Editing a nanobody against DNA protection during starvation protein

The target, bacterial DNA protection during starvation protein: MATVSYPETARFLNEYLADLSVLYQKLRSFHWNVEGPVFFTLHAKTEEYYDEVAEEIDEVAERILMIGSRPVSTLKEYLERASLKEAPAKAYRAEEIVGHLVQDFSTLVEALHRGIAVAEKEGDPGTVDLLTGSLQRYEKELWMLKSFSA

The starting nanobody: QVQLVESGGGVVQPGRSLRLSCAASGSISRLIAMGWYRQAPGKQRELVASISGSGGFTNYADSVKGRFTISRDNSKNTMYLQMNSLKPEDTAVYYCYAFYIFIDSDGKVIDGDYWGQGTQVTVSS

A model of the two together, with the target as the first chain:
């Protein structure tokens, strides 16, 4: 069966995959290094987040394959392509973790809007559907994070 | 820079309805979520209802579930709160809240939250 090529969509998805891969490790770092009065809440929440991000990484990588491209698959390339920045390895209090996550999730929301536009222009409704689901999830999580910090 | 303007507050008898509106205006931004908070005299501000920018998520405080409905008109950048079966306990100043993300002049994504000035809702006989 011939696979329809969506080159701009594939380029976006690989950039997004890199961002998710950096975020995944950041969430694990926050999970390990959280300290302070809300430790149990943030410890559990960061684990929930990185489990969800791991699932999303797999979905994105598989979508790249489905549209006929090769997913970026090395840590070096993830760091090179990602717009998200690593966080230093150190102890983190809840307020600092929340600040990082609000910034990173906001960056992903903006990226997802761009990616949806790219996929729409190339006529890839399967990718539009995938990215829209991610967008709605990050919107919800951003709202939860702002409510937690209020 | 975003400005939020509430309207629709007033004085009503128990069991009646009011519809609050919150119109958003200002610079280019992406809406993450909007919501209504309320604050009764001597109490902390509490979330009443919220709705996501894409419309995929709504949330309600337990005290208003089934009575209040939040909605948005994306074409007008306006959020509404339909408040039915009002009770004296709903008496409060109601504040519109919105959470946006922005792209600054360097292309960096930043976040911002905005509050309206509030509209009084009074439910009394």
């Amino acid at each position: 069966m011939a696979t329809v090529s969506y080159p701009e969509t594939a380029r976006f998805l690989n950039e997004y995959l890199a961002d998710l891969s950096v975020l995944y490790q950041k969430l694990r770092s926050f999970h390990w290094n959280v300290e302070g009065p809300v430790f149990f809440t943030l410890h559990a929440k960061t684990e929930e987040y990185y489990d969800e991000v791991a699932e999303e990484i797999d979905e994105v990588a598989e979508r790249i394959l489905m549209i006929g491209s090769r997913p970026v698959s090395t840590l070096k390339e993830y760091l090179e392509r990602a717009s998200l920045k690593e966080a230093p390895a150190k102890a983190y209090r809840a307020e600092e973790i929340v600040g990082h996550l609000v910034q990173d999730f906001s960056t992903l929301v903006e990226a997802l809007h761009r990616g949806i536009a790219v996929a729409e222009k190339e006529g890839d409704p399967g990718t539009v559907d995938l990215l829209t689901g991610s967008l709605q999830r990050y919107e919800k999580e951003l709202w939860m994070l702002k409510s937690f910090s209020a | 820079q975003v400005q939020l303007v509430e309207s629709g507050g007033g004085v009503v008898q128990p069991g009646r309805s009011l519809r609050l509106s919150c119109a958003a205006s200002g610079s280019i931004s992406r809406l993450i979520a909007m919501g209504w908070y309320r604050q009764a005299p001597g109490k902390q501000r509490e979330l009443v209802a919220s709705i996501s920018g894409s419309g995929g998520f709504t949330n309600y405080a337990d005290s208003v579930k089934g009575r209040f409905t939040i909605s948005r008109d994306n074409s007008k950048n306006t959020m509404y709160l339909q408040m039915n079966s009002l009770k004296p306990e709903d008496t409060a100043v109601y504040y519109c809240y919105a959470f946006y993300i922005f792209i600054d002049s360097d292309g960096k994504v930043i976040d911002g939250d905005y509050w309206g000035q509030g509209t009084q809702v009074t439910v009394s006989s």

All structures and binding outcomes here are computed predictions, not measurements. Numbering is sequential along each chain, not by an antibody scheme, and every edit is in the binder.

The site is largely helical. Binder Ala33, Leu47, Ser50 and Phe57 gather around target Trp143. Binder Arg30 forms a salt bridge with target Glu110, while binder Asp111 and Asp113 pair with target Lys146.

Do p.Ile101Val, p.Asp104Pro and p.Ile110Ser improve complementarity with the target?

Prediction: No, binding worsens. Only Ile101 has steady contacts beforehand, with target Ser106 and Val109. Valine shortens it and proline restricts the CDR3 backbone, but the variant cannot be placed reliably, so the cause is unresolved.

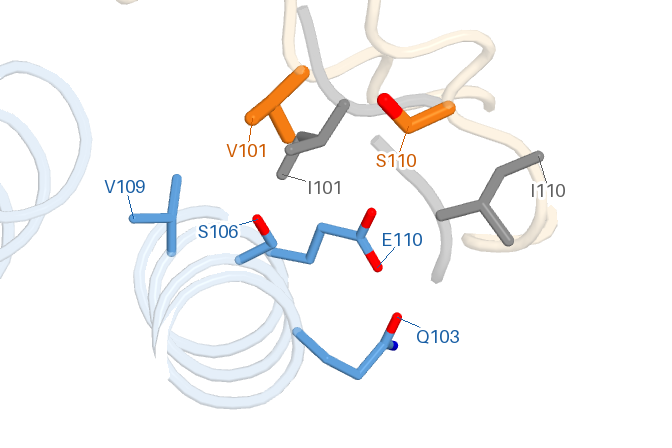
Edits p.Ile101Val and p.Ile110Ser, old side chains gray and new orange, with target Gln103, Ser106, Val109 and Glu110 in blue. Here and below, any dashes link polar atoms that lie close in one sampled model; the text follows the consensus of the predictions, so the two can differ.

What affinity change is expected from p.Phe99Leu, p.Ile103Lys and p.Ile110Met?

Prediction: A decrease. Phe99 originally lies against target Leu142 and Lys146, and Ile103 against target Glu110. Lysine might pair with that glutamate, but no dependable pose emerges; lost hydrophobic surface may matter more.

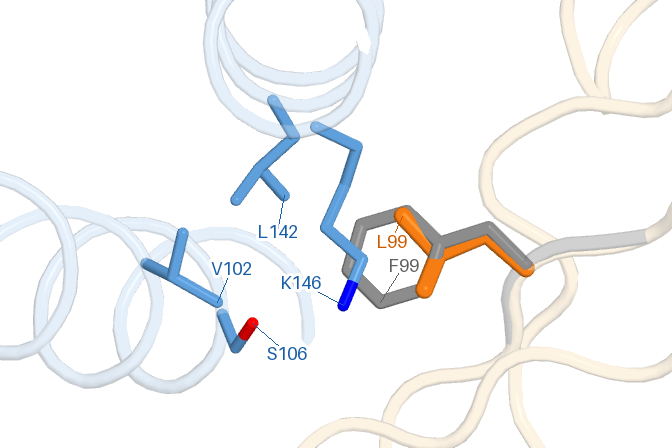
Edit p.Phe99Leu on the earlier pose, with target Leu142 and Lys146.

Is p.Gly53Arg a help, a hindrance or neither for binding?

Prediction: A hindrance. Gly53 only grazes target Glu139. Despite arginine's complementary charge, the variant's placement is uncertain, suggesting that CDR2 needs glycine's small size or flexibility here.

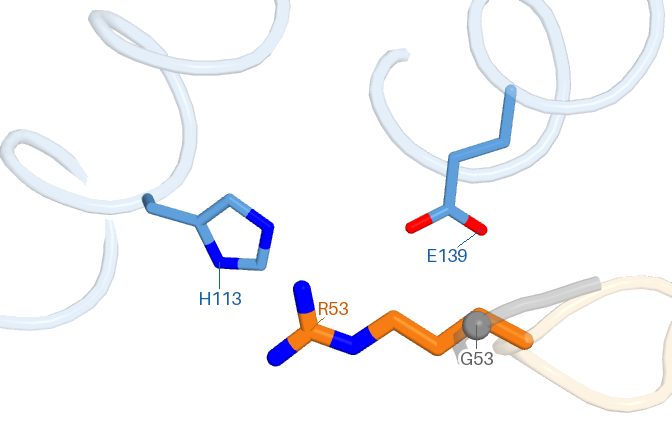
Edit p.Gly53Arg with target His113 and Glu139.

If the best design so far acquires p.Arg30Gln, p.Ser50Ile and p.Asp111Lys, which way does binding move?

Prediction: Probably nowhere. Gln30 gives up the salt bridge to target Glu110 and the hydrogen bond to His113, and Lys111 loses the bridge to target Lys146. Ile50 still meets target Trp143. New contacts, including a hydrogen bond from binder Tyr97 to target Lys146, may compensate. The starting design stays.

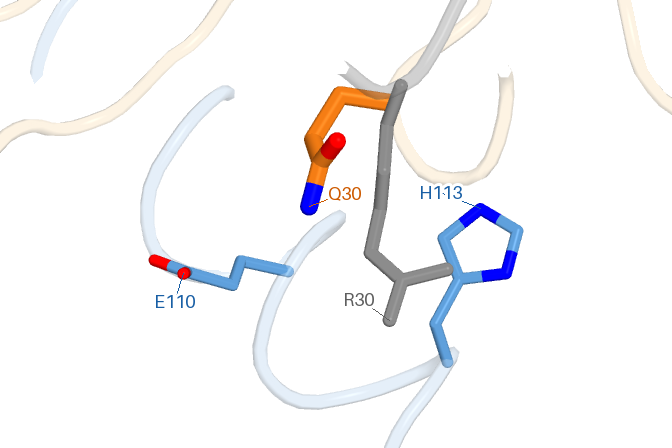
Edit p.Arg30Gln with target Glu110 and His113.

Would p.Ala33Gly, p.Ser52Asn and p.Ile101Val be expected to raise or lower binding?

Prediction: Lower it, most likely. The original residues touch target Trp143, Glu139 and the Ser106/Val109 pair, respectively; the new contacts are unclear. Both variants carrying Val101 fare worse, though neither isolates it.

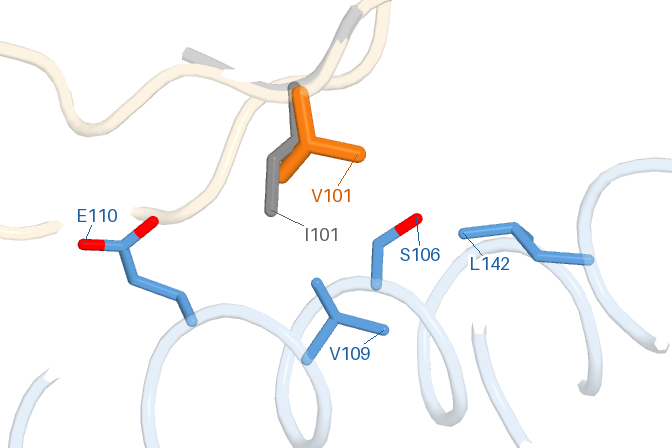
Edit p.Ile101Val with target Ser106, Val109, Glu110 and Leu142.

Is p.Tyr97Arg an edit I would regret ordering?

Prediction: No, binding improves. In CDR3, Tyr97 only brushes target Lys146, whereas Arg97 hydrogen-bonds to its backbone and rests on target Trp143. Binder Tyr37 and Phe99 also reach that tryptophan as Leu47 leaves it. A long, flexible donor plausibly suits the backbone carbonyl. The edit is carried forward.

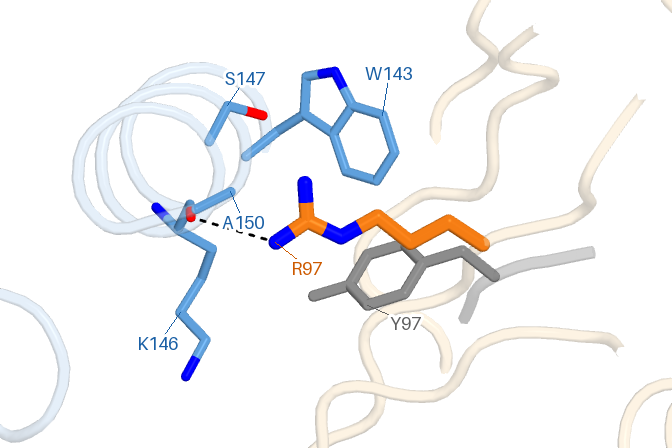
Edit p.Tyr97Arg with target Trp143, Lys146, Ser147 and Ala150.

Do p.Arg30Met, p.Gly56Leu and p.Val109Phe improve the fit over the best design so far?

Prediction: No, binding worsens greatly, and no trustworthy pose remains. Methionine cannot keep Arg30's salt bridge, and Gly56 scarcely reaches target Gln136. Binder Val109 nestles against target Ser106, Thr107 and Glu110, with a backbone hydrogen bond to Gln103, so phenylalanine may crowd that spot.

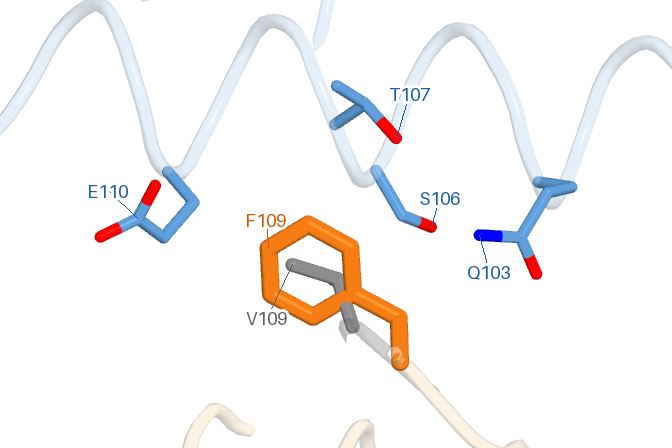
Edit p.Val109Phe with target Gln103, Ser106, Thr107 and Glu110.

What affinity change is expected from p.Gly56Leu, p.Thr58Ile and p.Ile110Gly?

Prediction: A large increase. Leu56 turns a glancing contact with target Gln136 into packing, Ile58 newly skims target Trp143, and position 110 still has no steady partner. The binder shifts: Ala33 and Leu47 meet the ring of target Phe148, and Ser50 hydrogen-bonds to its backbone. Binder Ile32 leaves target Val109 and Glu139, and binder Tyr37 leaves Trp143. Covering Phe148 may explain the gain, though no single edit can be credited. All three are carried forward with Arg97.

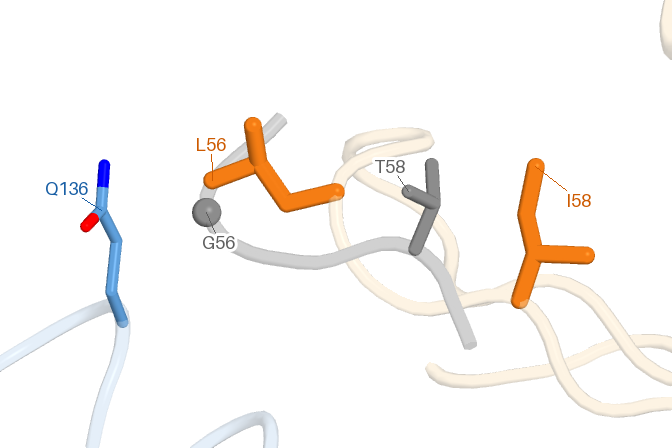
Edits p.Gly56Leu and p.Thr58Ile with target Gln136.

What is the verdict on p.Ser50Met: help, hindrance or neither?

Prediction: A major hindrance. Ser50 fits against target Trp143 and Phe148 and hydrogen-bonds to both. Methionine is bulkier, lacks the hydroxyl and leaves the pose in doubt. Since an earlier variant tolerates isoleucine, the preference for serine may belong to the shifted pose.

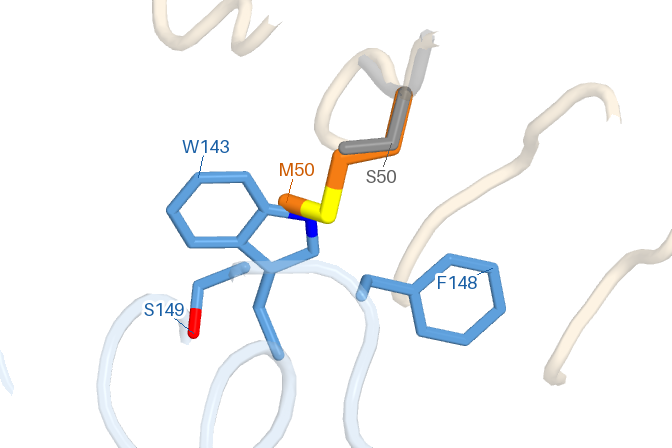
Edit p.Ser50Met on the earlier pose, with target Trp143, Phe148 and Ser149.

If the best design so far takes on p.Gly35Asp, p.Phe57Asp and p.Arg97Val, where does binding go?

Prediction: Sharply downward, with no convincing placement. Gly35 borders target Phe148 and Phe57 covers target Lys140 and Trp143, so the aspartates may bring charge against aromatic rings. Valine also cannot supply Arg97's hydrogen bond.

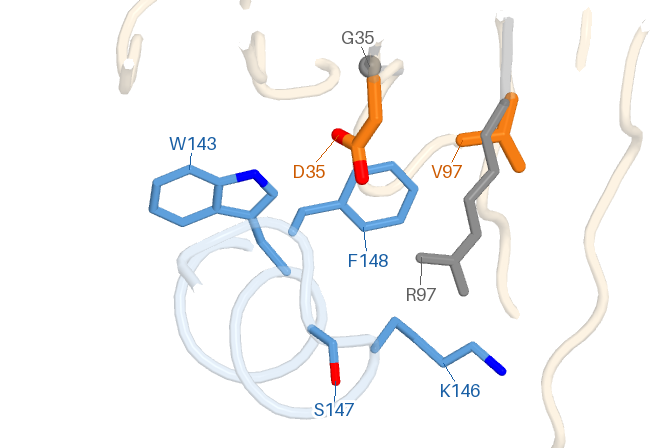
Edits p.Arg97Val and p.Gly35Asp on the earlier pose, with target Trp143, Lys146 and Phe148.

Should p.Phe99Pro raise or lower binding?

Prediction: Lower it greatly. Phe99 leans on target Lys146 and Phe148. Proline removes the aromatic ring and may distort CDR3, though its own contacts cannot be assigned.

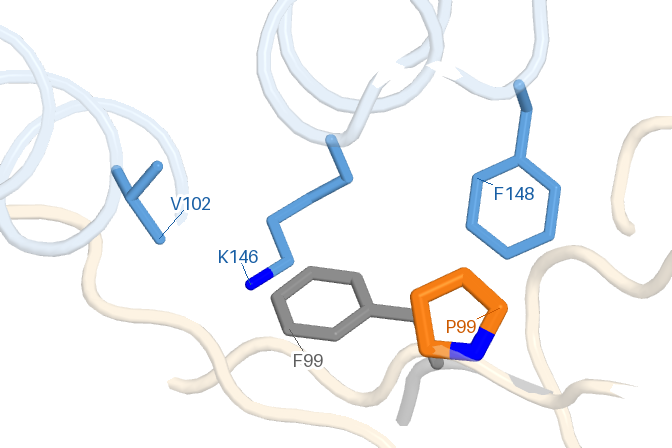
Edit p.Phe99Pro on the earlier pose, with target Val102, Lys146 and Phe148.

Would I regret ordering p.Arg97Asn?

Prediction: Probably; binding gets much worse. Arg97 bonds to the backbone of target Lys146 and touches Phe148, while Asn97 holds no lasting contact. Binder Ala33 and Ser50 also lose Phe148. Arginine's reach apparently outweighs the cost of sitting near a positive lysine.

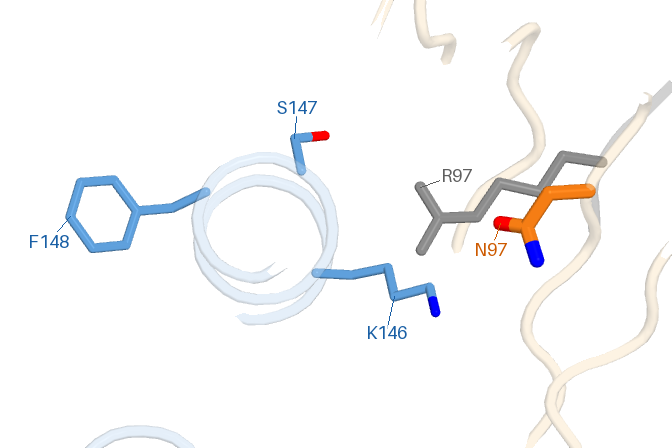
Edit p.Arg97Asn with target Lys146, Ser147 and Phe148.

Do p.Arg30His, p.Ile58Leu and p.Arg97Phe improve complementarity?

Prediction: No, binding worsens markedly, and the pose becomes unreliable. Histidine is a shorter, mostly neutral partner for target Glu110, and phenylalanine's ring cannot hydrogen-bond to the Lys146 backbone. Ile58 has little contact to lose, but the effects cannot be separated.

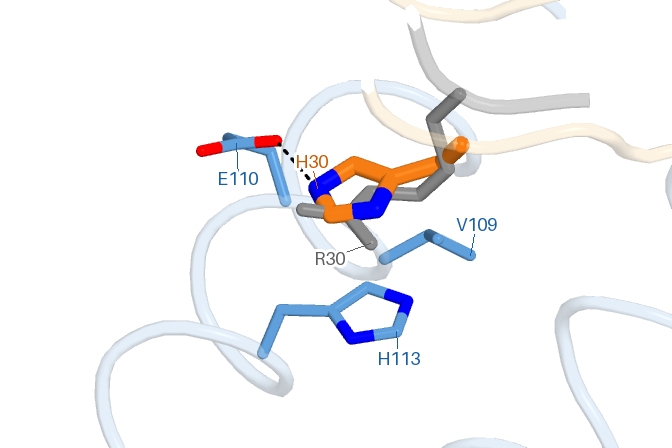
Edit p.Arg30His with target Val109, Glu110 and His113.

What affinity change is expected from p.Arg30Asn, p.Gly35Met and p.Ile101Ser?

Prediction: A large decrease. Asparagine lacks Arg30's charge, methionine may crowd target Phe148, and serine removes bulk that Ile101 lays against target Ser106, Val109 and Glu110. Without a settled pose, these causes remain possibilities.

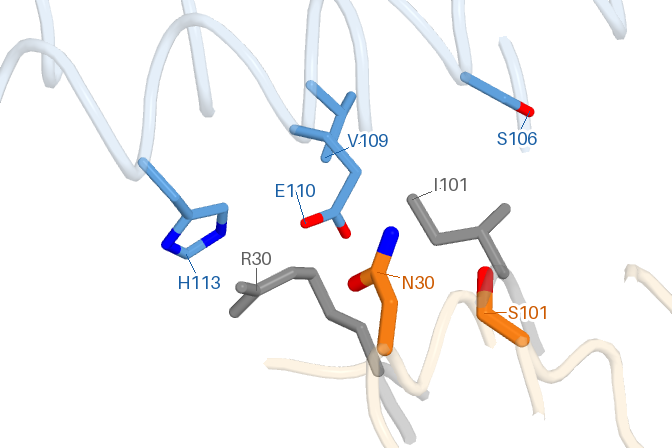
Edits p.Arg30Asn and p.Ile101Ser on the earlier pose, with target Ser106, Val109, Glu110 and His113.

Is p.Arg97Tyr a help, a hindrance or neither?

Prediction: A hindrance. The restored tyrosine touches target Lys146 without arginine's backbone hydrogen bond or Phe148 contact. Binder Ala33 and Leu47 lose Phe148 too, suggesting that Arg97 helps hold the shifted pose.

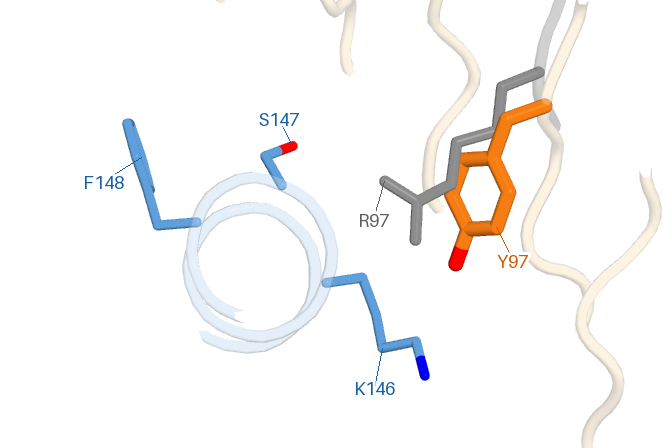
Edit p.Arg97Tyr with target Lys146, Ser147 and Phe148.

If the best design so far acquires p.Ile32Tyr, which way does binding move?

Prediction: Steeply downward, most likely. Ile32 in CDR1 makes a hydrophobic contact with target Leu142. Tyrosine's larger, polar-tipped ring may not fit there, and the variant has no clear docking position.

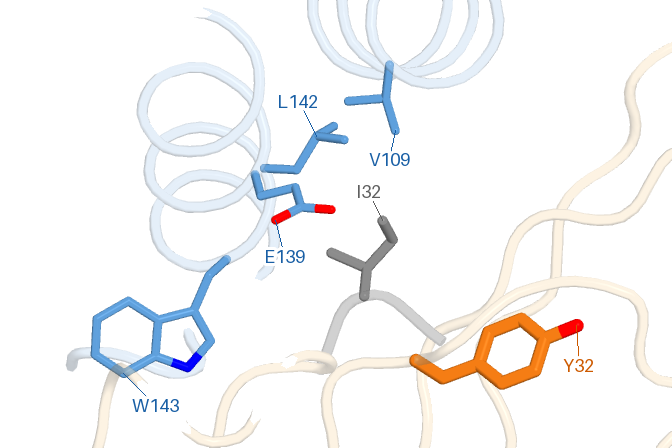
Edit p.Ile32Tyr on the earlier pose, with target Val109, Glu139, Leu142 and Trp143.

Would p.Ser50Asn, p.Leu56Ala and p.Arg97Trp raise or lower binding?

Prediction: Lower it substantially. Asn50 trades target Trp143 and Phe148 for a hydrogen bond to Ser147, and Ala56 loses target Gln136. Trp97 lies against target Lys146 and Ala150 without the backbone bond. Binder Ala33 and Leu47 also release Phe148, a loss the new contacts seem unable to offset.

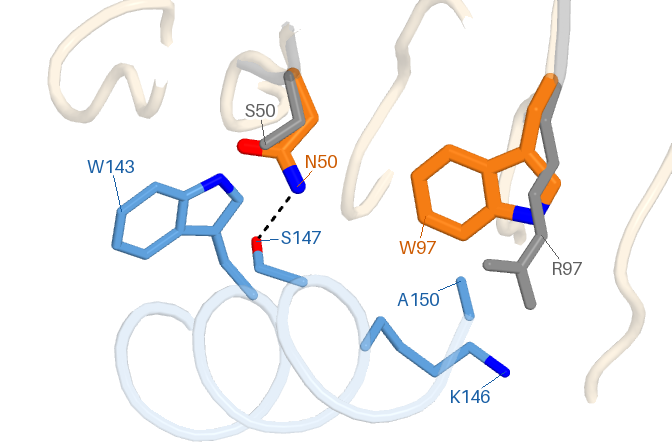
Edits p.Ser50Asn and p.Arg97Trp, the old binder overlaid on the new pose, with target Trp143, Lys146, Ser147 and Ala150.

Would I regret ordering p.Ala33Val, p.Ser50Ala and p.Ser54Ala together?

Prediction: Probably; binding gets far worse, with no credible pose. Ala33 and Ser50 both adjoin target Trp143 and Phe148, where valine may clash and alanine forfeits serine's hydrogen bonds. Ser54 has only a faint contact with target Glu139 to lose.

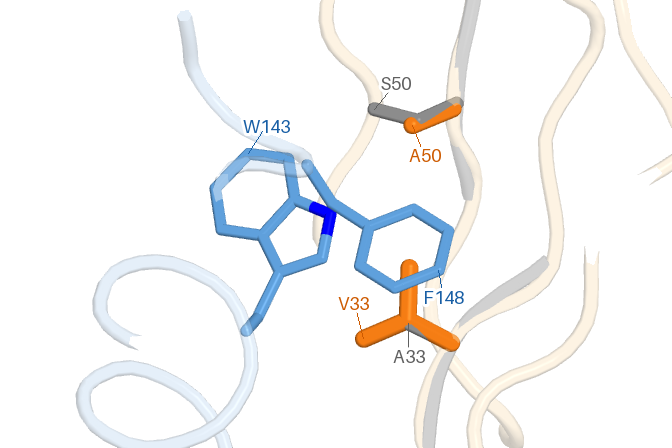
Edits p.Ala33Val and p.Ser50Ala on the earlier pose, with target Trp143 and Phe148.

The best design overall carries p.Gly56Leu, p.Thr58Ile, p.Tyr97Arg and p.Ile110Gly. It is predicted to bind far better than the start, with moderate confidence in its modelled interface.

Its sequence: QVQLVESGGGVVQPGRSLRLSCAASGSISRLIAMGWYRQAPGKQRELVASISGSGLFINYADSVKGRFTISRDNSKNTMYLQMNSLKPEDTAVYYCRAFYIFIDSDGKVGDGDYWGQGTQVTVSS

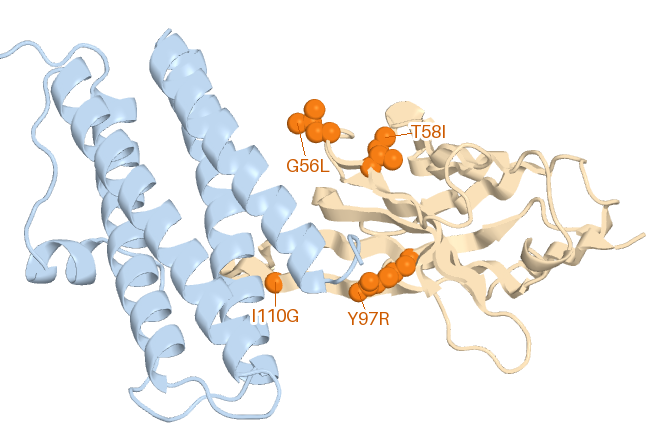
The final complex, target pale blue and binder pale orange, with side chains that differ from the start as orange spheres.

The predictions favor a binder that surrounds target Trp143 and Phe148 and hydrogen-bonds to the nearby backbone. Single edits support a long donor, arginine, at binder position 97, a small hydroxyl at 50, phenylalanine over proline at 99, isoleucine over tyrosine at 32 and, in the starting design, glycine over arginine at 53.

Combined edits give weaker support for small residues at binder positions 33 and 35 and for hydrophobic Leu56, Phe57, Ile101, Ile103 and Val109 along the target's helices. Leu56 is favored only alongside Ile58 and Gly110, as far as these variants show. Binder Arg30 and Asp113 supply salt bridges to target Glu110 and Lys146, although one variant loses the former at little predicted cost.

The predictions disfavor added bulk or acidic side chains beside the target's two aromatic rings, and replacements for Arg97 that give up its backbone hydrogen bond and its contact with target Phe148.